Interviewer: What surface does the binder cover?

Designer: It lies along an exposed strand of the target, 50S ribosomal protein L7ae from Vibrio, and spreads over a neighbouring helix and several loops. All structures and changes in binding here are computed, with no measurement to confirm them.

Interviewer: These are the two chains.

Target: MQIQTQTRPYSRFNVLAQPTVPMNVSDQLLQKLANLSAQNQWILFTAECPRPDFAQLTASNIRCQNVIQMKASQTMTEMEIVMKAIRSGNAAAVVASDQIDLINQSLLSDLAREYGCEVFFVEGRAHKYH

Starting minibinder, 69 residues: GVEFEMEDAKSYKKYRKYFEKQGIPIEADAKTHEIEVKNIKSFDDMFAMLAVLKKFKGLKKVEAFLNAQ

A model of the two together, with the target as the first chain:
Amino acid sequence: MQIQTQTRPYSRFNVLAQPTVPMNVSDQLLQKLANLSAQNQWILFTAECPRPDFAQLTASNIRCQNVIQMKASQTMTEMEIVMKAIRSGNAAAVVASDQIDLINQSLLSDLAREYGCEVFFVEGRAHKYH
Amino acid sequence: GVEFEMEDAKSYKKYRKYFEKQGIPIEADAKTHEIEVKNIKSFDDMFAMLAVLKKFKGLKKVEAFLNAQ
Repeated sequence: MQIQTQTRPYSRFNVLAQPTVPMNVSDQLLQKLANLSAQNQWILFTAECPRPDFAQLTASNIRCQNVIQMKASQTMTEMEIVMKAIRSGNAAAVVASDQIDLINQSLLSDLAREYGCEVFFVEGRAHKYH
Repeated sequence: GVEFEMEDAKSYKKYRKYFEKQGIPIEADAKTHEIEVKNIKSFDDMFAMLAVLKKFKGLKKVEAFLNAQ
């Protein structure tokens, strides 16, 4: 028996469940991401970030082909994903949510500098009031 | 897994055939121009595939995940 679900149309499920919204981020951050994408470098967004509005990214000169959106993990925390992405040496930037506490944000920033990566923390996905 | 979308049907068909000729297991959706590359088990495998995708023309968006098994 196969490990994966057979024949299931997988991608449409996640798109409908996770609407896009413009990121609430500074122009300075967007400019840094644009510079990295212009160098054909990967920019990785964790699943806990707002799904980027590609119109916003394009308007900021970020090449969407250099953006990787992670899907939610059932086995790894956001912190673990960010650490692995930084240590891989393959992403020039990792964008993570501010649900990671400030002490760990500082530790991740130090780790990113060691591996030649930039890490950014943004407001996480919007939750409904209540 | 690594999932990507091509901007039009022509580029979708070109790269679907590329993976099929390589014998790489994929799932594909012609309506959305989406291709999912199967059998990605680690960050190293994921980034190796992403290095291939960097060379694709007409790549629109990329999603990745490692906990599908």

How do they meet?

Designer: The binder's fourth strand pairs with target Q69 and K71 through backbone hydrogen bonds from V62 and A64. Its second helix lays F43, M46, F47 and L50 over a largely nonpolar patch that includes target W42, I68, M70 and A85. Binder glutamates and an aspartate form salt bridges with target R12, R51 and K71. This design is our first template, the one to beat.

Interviewer: The first candidate is E27→H/K38→A/A64→K/A68→E. How does that affect the favourability of binding?

Designer: It goes down in the prediction, so the template stays. Binder A64 loses its backbone bonds to target Q69 and K71, which the lysine only brushes, and the binder shifts. Positions 27 and 38 make no lasting contact either way, and E68 just grazes target Q74. Disturbed strand pairing is a plausible cause, but the swaps cannot be separated.

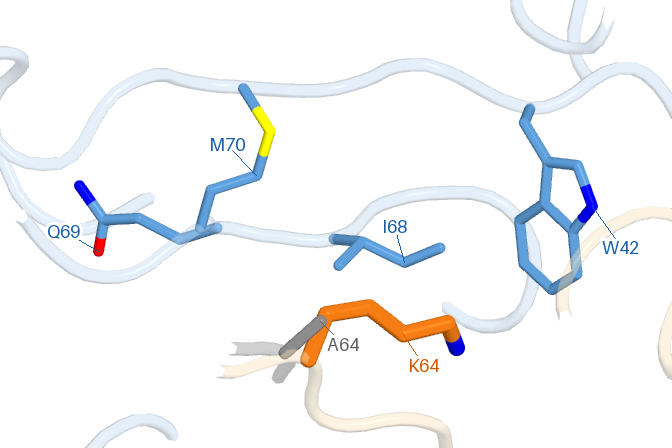
A64→K near target W42, I68, Q69 and M70, with the old side chain gray, the new one orange and target residues blue. These views use one predicted model apiece and draw its polar contacts as dashes; the description keeps to bonds found in a majority of the models.

Interviewer: Is the F43→V candidate a poorer binder than the template?

Designer: No, it is predicted to be better, and it becomes the template. In the binder's second helix, the phenylalanine touches target M70, I81, K84 and A85, whereas valine rests against K84. Lost contacts hardly explain a gain, though a smaller side chain may let the helix settle more comfortably.

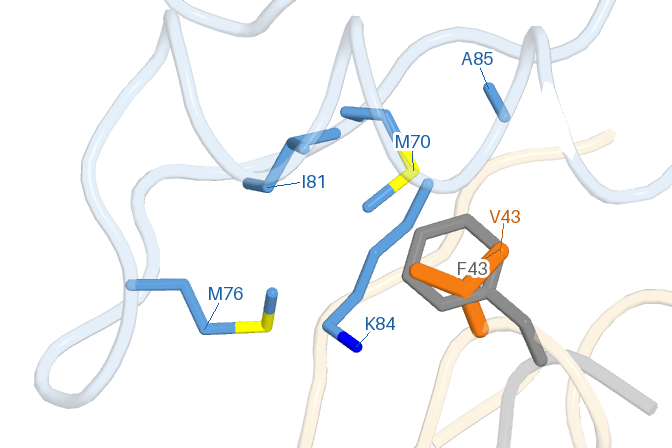
F43→V beside target M70, M76, I81, K84 and A85.

Interviewer: True or false: with E5→M, the binder no longer binds as well.

Designer: True, predicted binding is much weaker. The glutamate, on the binder's first strand, only skims target L16. Methionine lies against target F13, but binder E63 loses its salt bridge to R51 and its contact with Q69, and binder L66 leaves target M76. The new greasy contact apparently cannot pay for those losses.

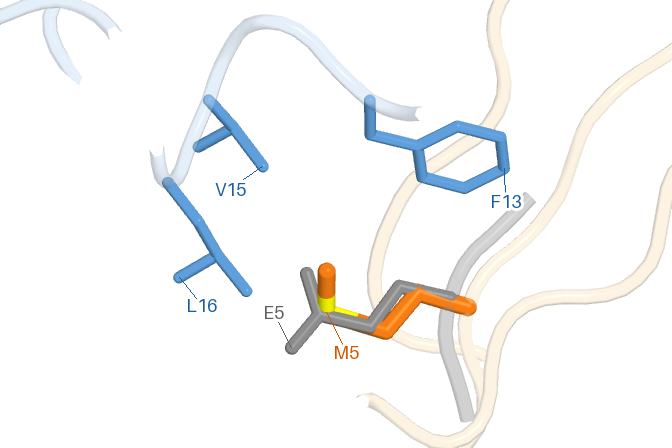
E5→M with target F13, V15 and L16.

Interviewer: If we swap in K54→R, does the binder hold on any differently?

Designer: Yes, its modelled hold is far weaker. The lysine, in the second helix, touches target N40 and W42 and hydrogen-bonds to the N40 backbone. Arginine keeps the charge and adds contact with Q41, but loses that bond. Its broad, flat tip may fit poorly where lysine's compact amine reaches the backbone.

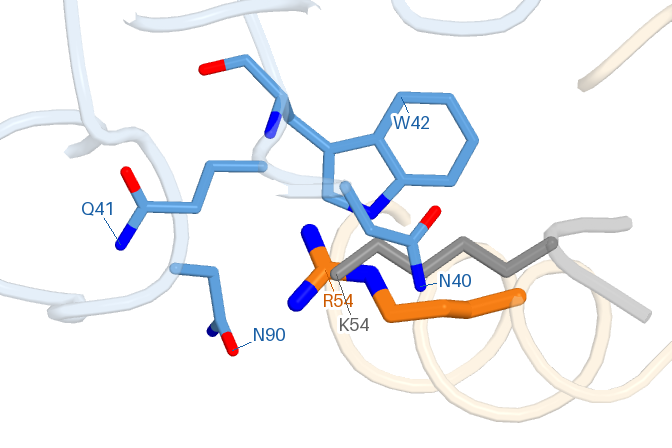
K54→R beside target N40, Q41, W42 and N90.

Interviewer: Would V62→Q disrupt binding?

Designer: Yes, severely, by the prediction. Binder V62 pairs with the backbone of target Q69, and with glutamine there is no reliable placement of the binder at all. Valine's branched, nonpolar side chain favours a strand, so a flexible polar one may unsettle the pairing edge.

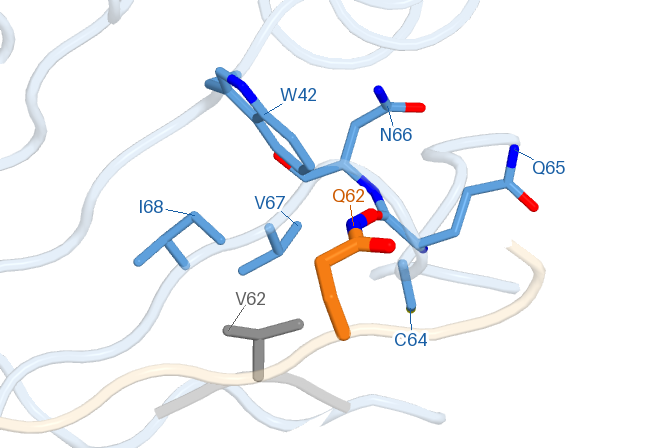
V62→Q with target W42 and the stretch from C64 to I68.

Interviewer: What does E63→L do to the favourability of binding?

Designer: The computed favourability drops. On the binder's pairing strand, E63 forms salt bridges with target R51 and K71. Leucine still touches Q69 and K71 and reaches F13 and L16, but cannot pair with a charge, and binder E3 also loses its bridge to K71. This basic spot seems to prefer an acid.

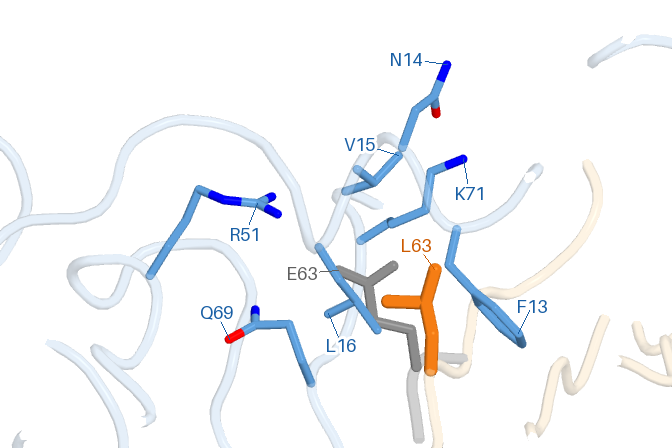
E63→L among target F13, L16, R51, Q69 and K71.

Interviewer: Does K31→R/E34→P/L59→T/V62→L make a poorer binder?

Designer: Yes, a far poorer one in the prediction, with no dependable docking arrangement. In the template, E34 hydrogen-bonds to the backbone of target V15 and V62 pairs with Q69, while in the loops L59 grazes target Q65 and K31 makes no lasting contact. Proline could break the binder's third strand, and leucine could disturb the fourth, but neither is tested alone.

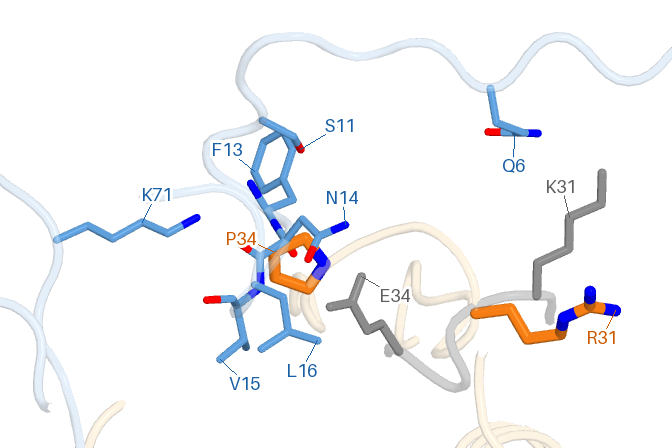
E34→P and K31→R, laid onto the earlier design's pose, near target S11, F13, N14 and V15.

Interviewer: True or false: F47→L leaves the binder less able to bind.

Designer: True, it is expected to bind far less well. From the second helix, F47 spans target W42, A85, S88, N90 and A91. With leucine, the complex has no trustworthy arrangement. Being nonpolar is apparently not enough here, and the site probably needs the ring's size and flat face.

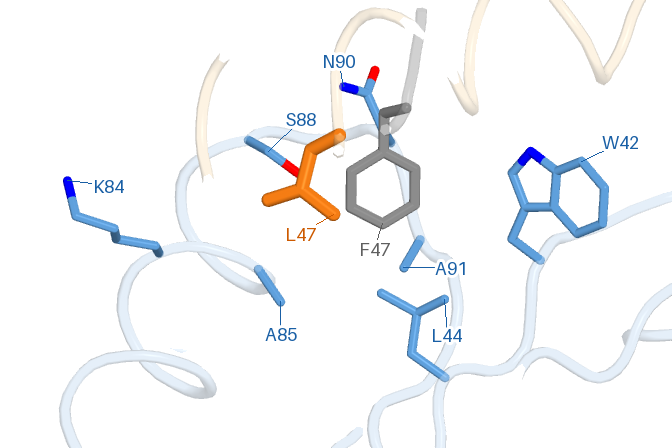
F47→L facing target W42, L44, A85, S88, N90 and A91.

Interviewer: With F65→E, does the hold change?

Designer: Yes, the predicted hold improves, and this becomes the template. Both side chains lie against target K71 from the fourth strand. Next door, binder A64 and L66 gain contact with target M70, and L66 gains a backbone hydrogen bond to S73. An acid could suit the lysine, but no salt bridge appears, so the benefit may come from the neighbours seating better.

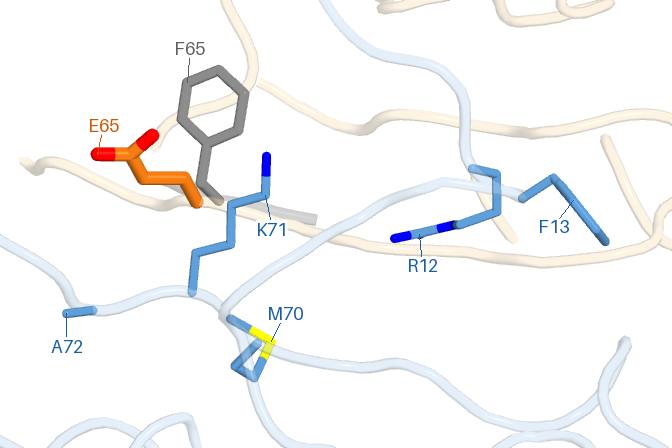
F65→E near target R12, F13, M70, K71 and A72.

Interviewer: Would E65→R, at that same position, disrupt binding?

Designer: Yes, modelled binding weakens, so we keep the glutamate. Arginine still touches target K71 and adds a hydrogen bond to the A72 backbone, but brings positive charges together. The binder shifts, and its F47 loses contact with target I68. Repulsion may contribute, at least in this template.

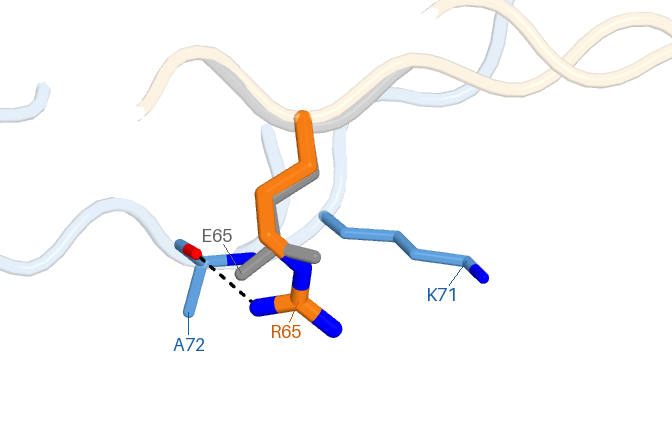
E65→R beside target K71 and A72.

Interviewer: How does Y15→V affect the favourability of binding?

Designer: It is essentially unaffected in the prediction, and the template stays. Position 15 is in the binder's first helix, where neither residue keeps contact with the target. Binder L59 loses its contact with target Q65, at no evident cost.

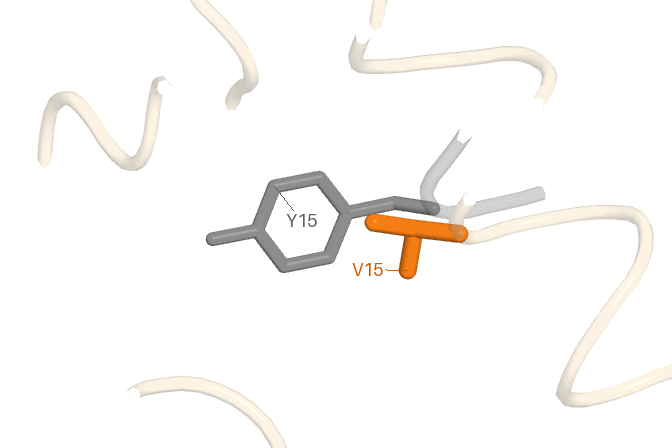
Y15→V, with no target residue close enough to be drawn.

Interviewer: Is K14→T/K57→P/K61→R/E65→R a poorer binder than the template?

Designer: No, it is predicted to be better, and all four swaps carry forward. Binder positions 14 and 57, in the first helix and a loop, stay clear of the target. On the fourth strand, R61 keeps the lysine's contact with target F54 and adds F13, despite the like charge of R51 nearby. R65 again bonds to the A72 backbone beside K71.

Interviewer: But E65→R loses on its own.

Designer: It does, so its effect either depends on its companions or is outweighed by them. Arginine can lie well against aromatic rings, which makes R61 a possible contributor, but no single swap can take the credit.

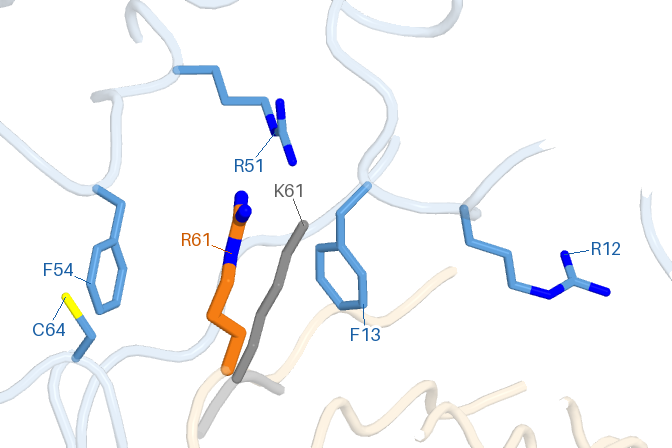
K61→R among target R12, F13, R51, F54 and C64.

Interviewer: True or false: with F47→K, the binder no longer binds as well.

Designer: True, computed binding is weaker. The ring's contacts with target W42, I68, S88, N90 and A91 give way to a hydrogen bond to the S88 backbone. The binder shifts, and its M46 leaves target M70. As with leucine, the loss suggests that this site wants a broad aromatic side chain.

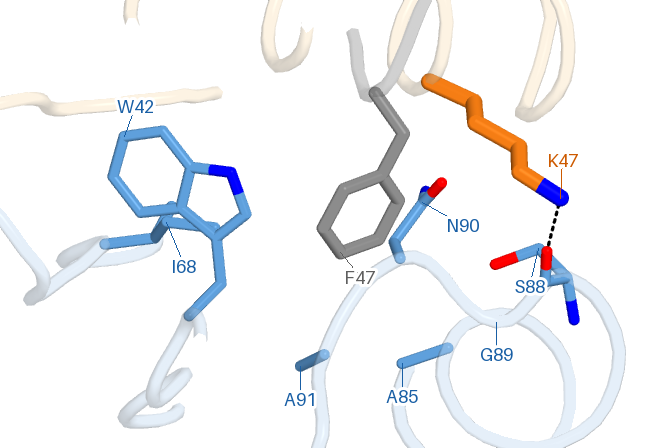
F47→K facing target W42, I68, A85, S88, N90 and A91.

Interviewer: If we swap in K17→S, is the hold any different?

Designer: Not really; it is predicted to be about the same, so the template stands. This is another first-helix position where neither side chain engages the target. Binder K54 picks up a hydrogen bond to target N66, without a clear benefit.

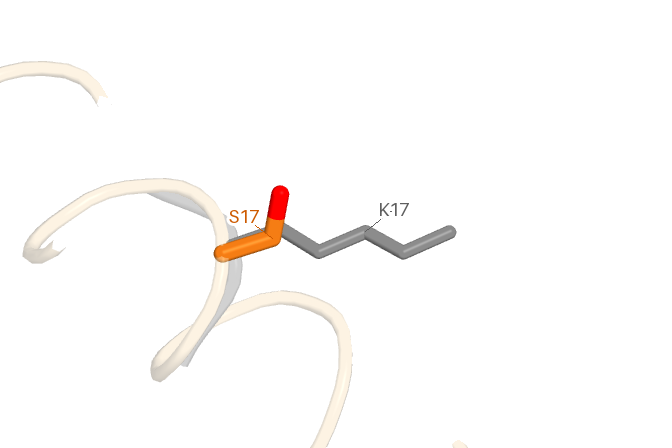
K17→S, with no target residue near enough to show.

Interviewer: Would R16→P/R61→G/V62→I/A68→E disrupt binding?

Designer: Yes, the predicted loss is large. Glycine gives up binder R61's contacts with target F13 and F54, and E68 loses the alanine's backbone bond to target T75. Isoleucine at 62 keeps the pairing with Q69 and the contact with I68, and adds W42. Proline at 16 is away from the target but could kink the first helix. Several causes are possible, and none is isolated.

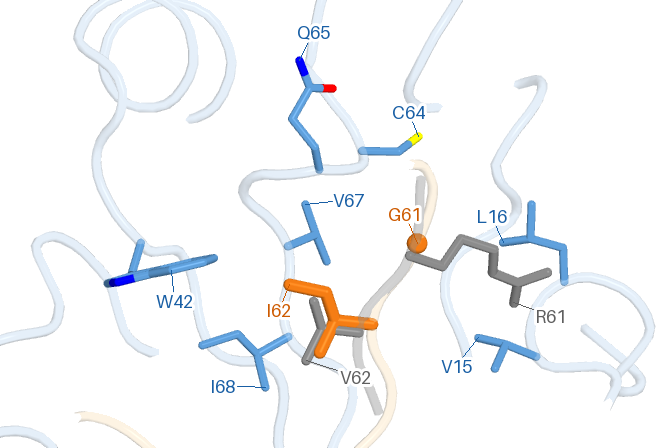
V62→I and R61→G near target W42, C64, Q65, V67 and I68.

Interviewer: And how is the favourability of binding affected by L59→I?

Designer: It falls in the prediction, so leucine stays. Both side chains touch target Q65 from the loop before the binder's fourth strand, and binder L53 even gains contact with target W42. The contacts do not explain this loss.

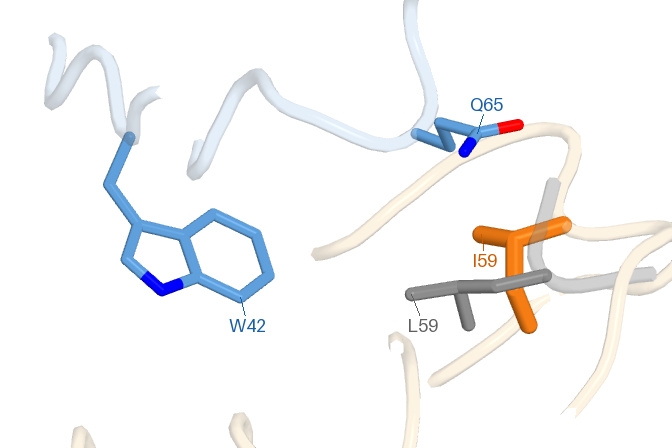
L59→I beside target W42 and Q65.

Interviewer: Is the E34→R candidate a poorer binder?

Designer: No, it is modelled as roughly equivalent, and the template is unchanged. On the third strand, E34 hydrogen-bonds to target S11 and touches F13, while arginine makes no lasting contact. Binder E27 also loses its salt bridge to target R12, and E63 its contact with Q69. These contacts appear dispensable here.

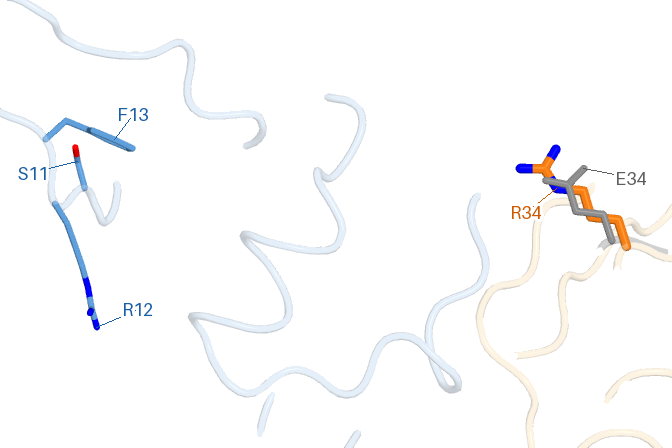
E34→R near target S11, R12 and F13.

Interviewer: Which design comes out best?

Designer: The one carrying K14→T/F43→V/K57→P/K61→R/F65→R relative to the start. It is predicted to bind far better than the starting design, with a confidently modelled interface.

Final sequence: GVEFEMEDAKSYKTYRKYFEKQGIPIEADAKTHEIEVKNIKSVDDMFAMLAVLKKFPGLKRVEARLNAQ

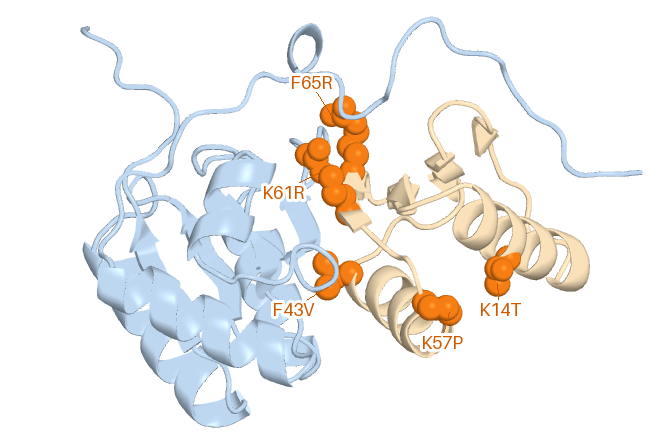
The whole final complex, with the target pale blue, the binder pale orange and side chains that differ from the start as orange spheres.

Interviewer: So what does this target want from a binder?

Designer: The predictions favour a strand paired with target Q69 and K71, with valine at binder position 62 and an acid at 63 to meet target R51 and K71. Alanine at 64 and arginine at 61 belong to the best design, though neither is tested alone. At 65, glutamate beats phenylalanine, and arginine succeeds only alongside other swaps.

On the helix, they favour phenylalanine at 47 against target W42 and its neighbours, the smaller valine at 43, and lysine at 54 to reach the target's N40 backbone. Nonpolar M46 and L50 cover target I68, M70 and W42 throughout the final site.

They disfavour replacing the ring at 47, putting glutamine at 62, or trading the acids at 5 and 63 for greasy side chains. Even conservative swaps at 54 and 59 cost predicted binding, while positions 15, 17 and 34 tolerate the single swaps tried.